# Side-chain preferences of an antibody Fv modelled against ferredoxin

The target was ferredoxin: MANQQFEECIDACAACAVACSYCATECLKESNPENLVKCIQLDLECAAICRSAAEVMSLGSRFSAHFCRICADACHACAQECERHAEMGMEHCRLCAEACRQCARVCEQMATSV

The starting Fv, with heavy (HC) and light (LC) chains each numbered sequentially, was: VH: QVQLQESGPGLVKPSETLSLTCTVSGFSLSKYNLHWVRQAPGKGLEWLGVIYLNGKTLYNTPFTSRLTISVDTSKNQFSLKLSSVTAADTAVYYCAREITLVIGHWGQGTLVTVSS VL: EIVLTQSPDFQSVTPKEKVTITCRASQSVQYYLHWYQQKPDQSPKLLIKHANELASGIPSRFSGSGSGTDFTLTINSLEAEDAATYYCQQDLRTPFTFGQGTKLEIK

All structures and binding outcomes described here were predicted by computation, and none was measured.

## The light chain in and beside CDR-L2

The first mutant carried LC p.Ser56Glu, and its predicted affinity sank below that of the starting design. LC Ser56, in CDR-L2, had made only glancing contact with target Glu87. With glutamate there, the complex could not be modelled reliably. Repulsion between neighbouring carboxylates was a plausible cause. The starting design remained the incumbent, the best design so far and the basis for the next mutant.

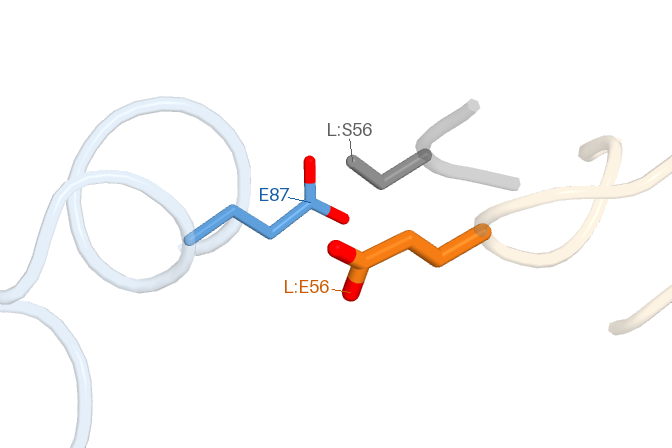
LC p.Ser56Glu beside target Glu87, with the old side chain in gray, the new one in orange and the target in blue. These views use one predicted model apiece and draw its polar contacts as dashes; the description keeps to bonds found in a majority of the models.

With LC p.Lys49His, computed affinity for the target decreased. LC Lys49, a framework residue just ahead of CDR-L2, had formed a salt bridge with target Glu83, whereas the mutant yielded no dependable binding geometry. Histidine, being shorter than lysine and mostly uncharged at neutral pH, probably made a poor partner for the carboxylate. The mutation was discarded.

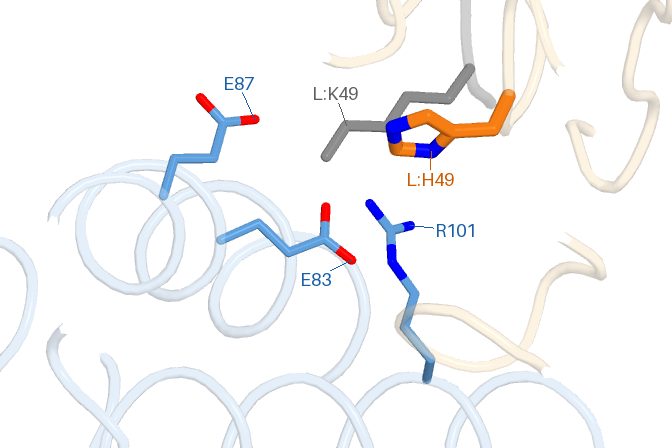
LC p.Lys49His with target Glu83, Glu87 and Arg101.

## The heavy-chain loops CDR-H1 and CDR-H3

Modelled against the target, HC p.Tyr32Glu showed a loss in affinity. The CDR-H1 tyrosine had rested against target Arg94, and the glutamate could not be placed with certainty. Although an acid might have paired with arginine, the result suggested that the broad aromatic surface was worth more here than an opposite charge. Tyrosine was retained.

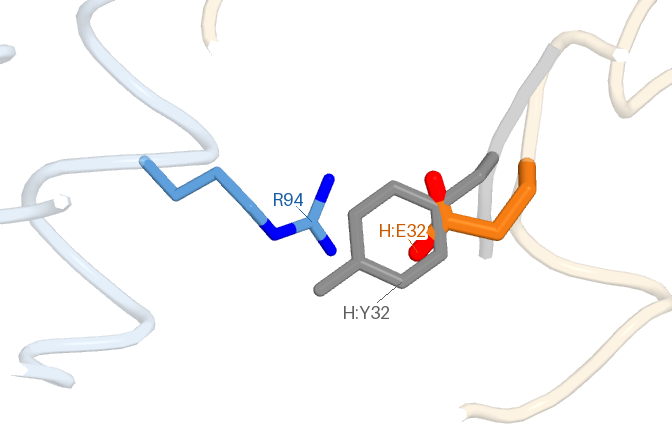
HC p.Tyr32Glu, superimposed on the earlier design's pose, with target Arg94.

The HC p.Thr100Lys mutation seemed to hurt predicted binding. In CDR-H3, HC Thr100 had hydrogen-bonded to target Glu83 and lain against both that residue and Glu98. No reliable complex emerged with lysine, despite these acidic neighbours. A long side chain may have been unable to fit where the compact threonine sat, and the incumbent stood.

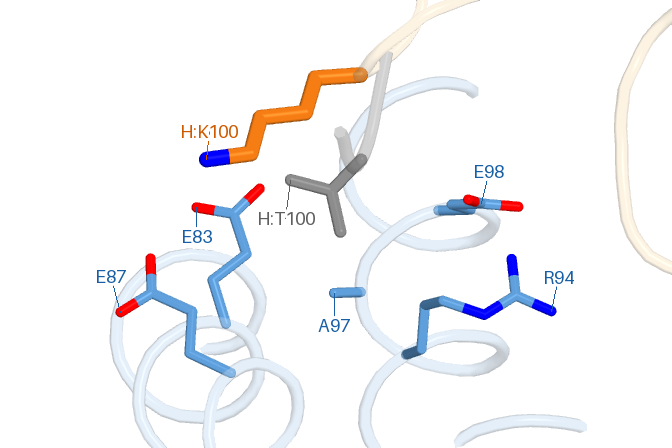
HC p.Thr100Lys among target Glu83, Glu87, Arg94, Ala97 and Glu98.

The expected affinity of HC p.Lys31Gln fell below the incumbent's. HC Lys31, in CDR-H1, had made a salt bridge with target Glu91. The mutant's contacts were uncertain, but glutamine offered polarity without charge, so loss of the ion pair was the likely explanation. Lysine was kept.

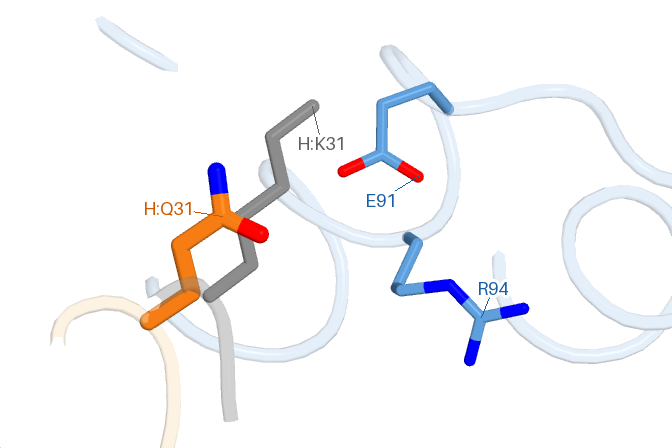
HC p.Lys31Gln near target Glu91 and Arg94.

## CDR-L1 and CDR-H2

With LC p.Tyr31Thr, predicted affinity increased greatly. The CDR-L1 tyrosine had leaned on target His76, which the smaller threonine only grazed. The adjacent LC Tyr32 now lay against His76 and hydrogen-bonded to it, while LC Gln30 gained contact with target Thr112. Two hydrogen bonds disappeared, from LC His50 to target Arg101 and from LC Glu53 to target Gln80. Removing the bulky ring apparently let the rest of the loop settle against the target, outweighing those losses. This mutant became the incumbent.

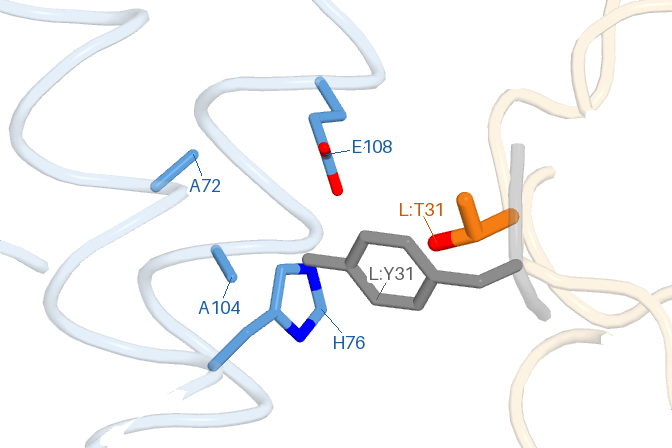
LC p.Tyr31Thr with target Ala72, His76, Ala104 and Glu108.

Assessed against the target, HC p.Leu58Lys gave a gain in computed affinity. Neither leucine nor lysine at this CDR-H2 position touched the target consistently, so the contacts did not explain the gain. The mutation was carried forward alongside LC p.Tyr31Thr.

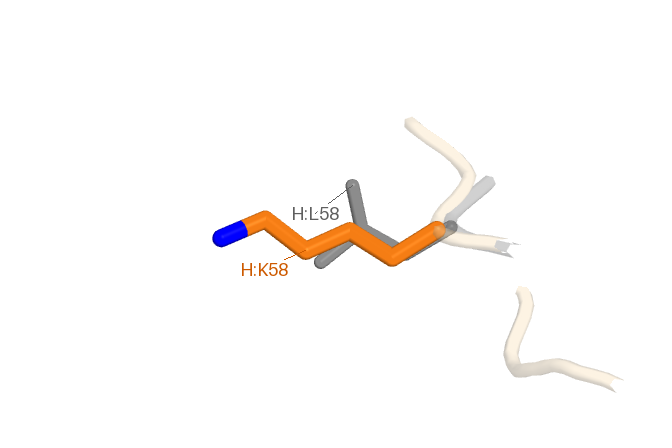
HC p.Leu58Lys, with no target residue near enough to be drawn.

The LC p.Tyr32His mutation appeared to help modelled binding. In the incumbent, this CDR-L1 tyrosine had contacted target His76, Arg105 and Glu108, with hydrogen bonds to His76, Glu108 and the backbone of Ala104 and Arg105. Histidine kept only the packing against Arg105 and Glu108 and the hydrogen bond to Glu108. Elsewhere, however, HC Leu101 came to rest against target Arg105, and LC His50 recovered its hydrogen bond to target Arg101. The smaller ring may have allowed neighbouring loops to fit better at the cost of some of its own contacts. The mutation joined the incumbent.

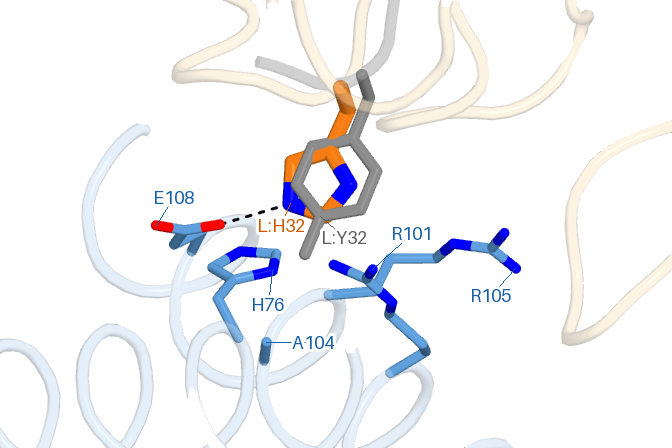
LC p.Tyr32His with target His76, Arg101, Ala104, Arg105 and Glu108.

## Aromatic residues near target Arg94 and Arg105

The predicted affinity of HC p.Tyr32Phe stayed about level with the incumbent's. Phenylalanine lay against target Arg94 as tyrosine had. Taken with the earlier glutamate mutant, this implied that the ring supplied the useful interaction and that the hydroxyl was dispensable. The incumbent kept its tyrosine.

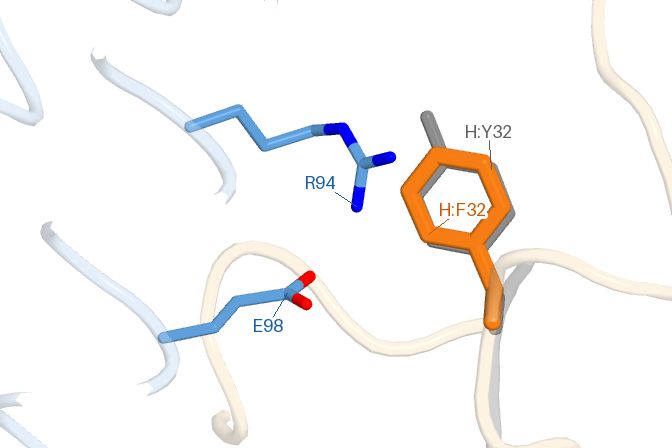
HC p.Tyr32Phe beside target Arg94 and Glu98.

With LC p.Phe96Leu, computed affinity was essentially maintained. The CDR-L3 phenylalanine had only brushed target Arg105, and leucine made no persistent contact. So marginal an interaction probably contributed little, and the mutation was not adopted.

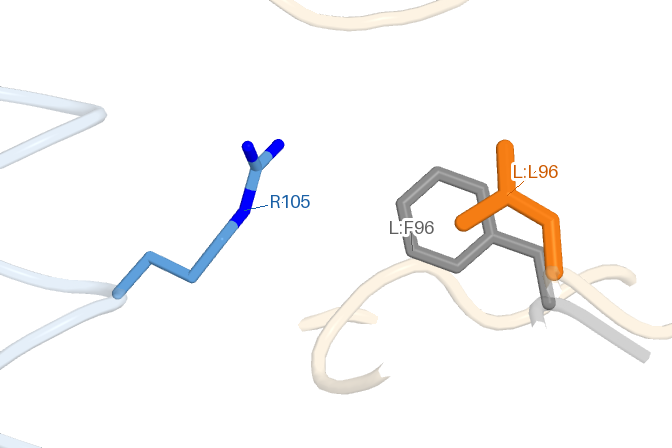
LC p.Phe96Leu with target Arg105.

## The light-chain framework and CDR-L3

Tested again, now on the updated incumbent, LC p.Lys49His showed a large loss in predicted affinity. The lysine had bridged to target Glu83 while lying near the like-charged Arg101. Histidine scarcely reached either, and LC His50 lost its hydrogen bond to Arg101. Any relief from repulsion was apparently too small to repay the missing salt bridge. As in the starting background, the mutation was rejected.

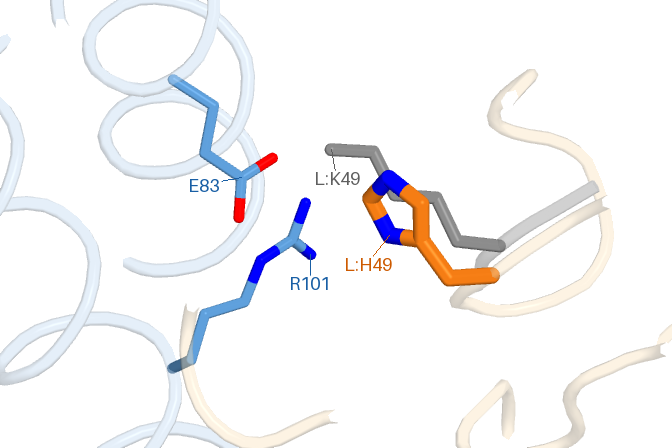
LC p.Lys49His with target Glu83 and Arg101.

The LC p.Arg93Glu mutation seemed to weaken computed binding. The CDR-L3 arginine had lain along target Gln109 and hydrogen-bonded to the Thr112 side chain and to the backbone of both residues. Glutamate retained only a faint contact with Gln109. Its inability to donate hydrogen bonds to backbone carbonyls, together with its shorter reach, probably accounted for the loss. Arginine stayed.

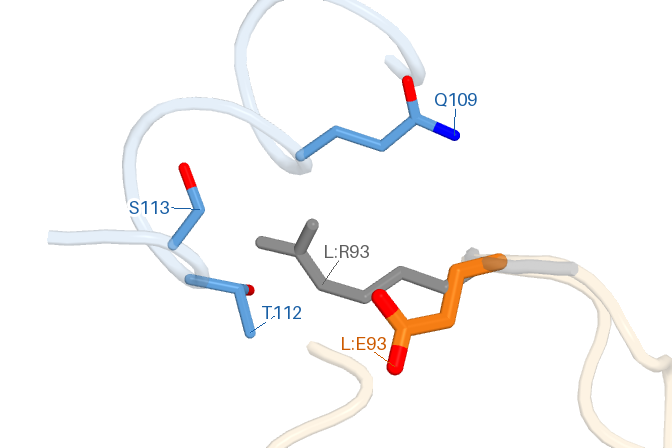
LC p.Arg93Glu near target Gln109, Thr112 and Ser113.

The expected affinity of LC p.Phe96Val remained close to that of the incumbent, which was retained. Like leucine, valine gave up the light touch on target Arg105 and formed no lasting contact in its place. Both mutants thus suggested that an aromatic ring was unnecessary here, although only hydrophobic replacements were examined.

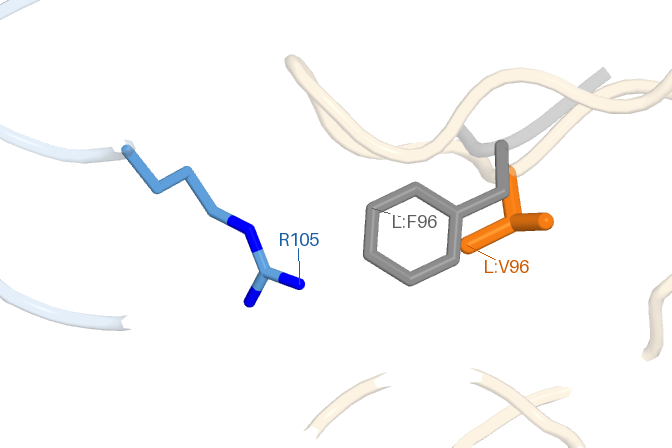
LC p.Phe96Val with target Arg105.

## Positions facing target Glu83, Arg105 and Glu87

With HC p.Thr100Gln, predicted affinity decreased sharply. The incumbent's threonine had hydrogen-bonded to target Glu83 and fitted against Glu83, Ala97 and Glu98, whereas the mutant had no well-defined binding mode. Since both lysine and the neutral glutamine fared worse, size and shape seemed a likelier constraint than charge. The mutation was dropped.

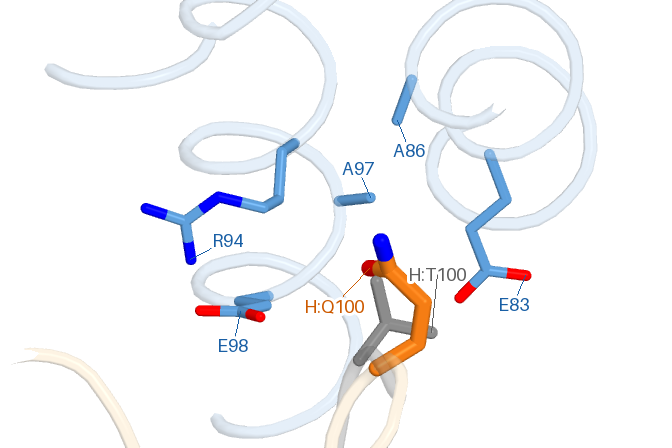
HC p.Thr100Gln among target Glu83, Ala86, Arg94, Ala97 and Glu98.

Modelling LC p.Asp91Ala against the target gave a large loss in affinity. This CDR-L3 aspartate had held target Arg105 through a salt bridge and a hydrogen bond from its own backbone. The mutant complex was too uncertain to interpret, but alanine lacked the carboxylate, and the missing charge pair was the probable cause. Aspartate was preserved.

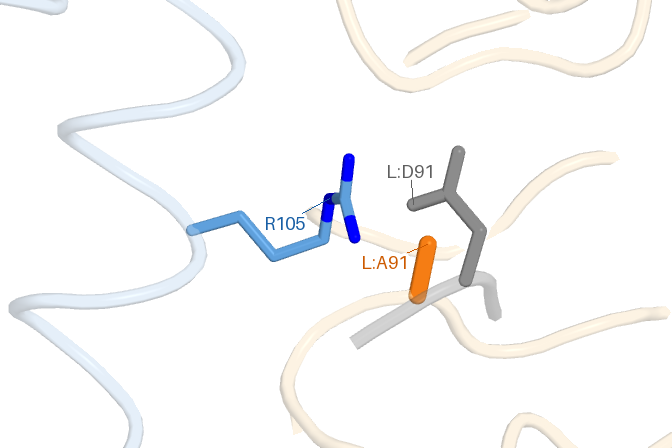
LC p.Asp91Ala beside target Arg105.

The LC p.Ser56Pro mutation seemed to make little difference to predicted binding. Proline sat against target Glu87, which serine had only skimmed, yet the closer contact brought no evident benefit. Tolerance of this neutral residue was consistent with charge repulsion in the earlier glutamate mutant. The incumbent was unchanged.

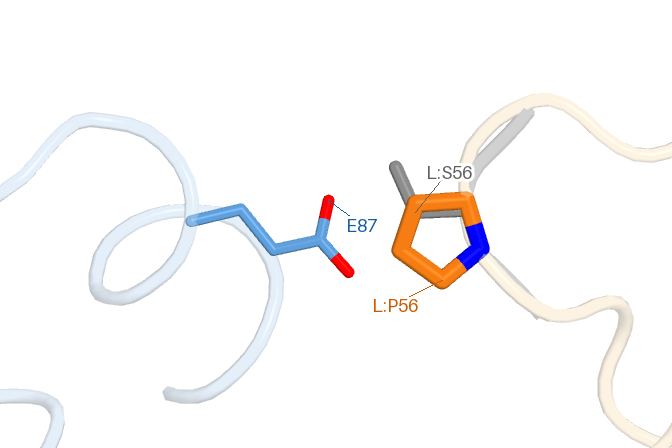
LC p.Ser56Pro beside target Glu87.

## The interface as a whole

The best design combined LC p.Tyr31Thr, HC p.Leu58Lys and LC p.Tyr32His. Its predicted binding was far better than that of the starting Fv, and its interface was modelled with confidence.

Its sequence was: VH: QVQLQESGPGLVKPSETLSLTCTVSGFSLSKYNLHWVRQAPGKGLEWLGVIYLNGKTKYNTPFTSRLTISVDTSKNQFSLKLSSVTAADTAVYYCAREITLVIGHWGQGTLVTVSS VL: EIVLTQSPDFQSVTPKEKVTITCRASQSVQTHLHWYQQKPDQSPKLLIKHANELASGIPSRFSGSGSGTDFTLTINSLEAEDAATYYCQQDLRTPFTFGQGTKLEIK

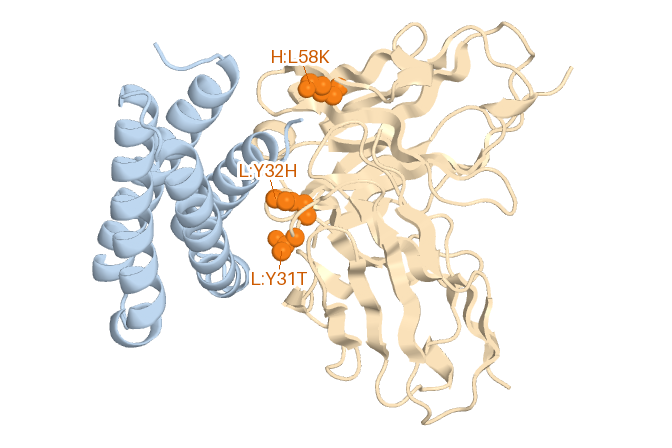
The whole final complex, with the target in pale blue, the binder in pale orange and the side chains that differ from the start as orange spheres.

The predictions favoured a binder that answered the charges on the target's helices, with LC Lys49 opposite target Glu83, LC Asp91 opposite Arg105 and HC Lys31 opposite Glu91. They also favoured the compact threonine at HC position 100, an aromatic ring at HC position 32 against target Arg94, and a long hydrogen-bond donor at LC position 93 for target Gln109 and Thr112. In CDR-L1, threonine at position 31 and histidine at 32 were preferred to the larger tyrosines, while lysine was preferred at HC position 58 without any steady contact. HC Leu101 and LC Gln30, His50, Glu53 and Leu92 also lined the interface but were never varied.

LC position 96 tolerated smaller hydrophobic residues, and LC position 56 accepted proline. The models argued against neutralising any of the three tested salt bridges, lengthening the side chain at HC position 100, or placing glutamate at HC position 32 or LC positions 56 and 93.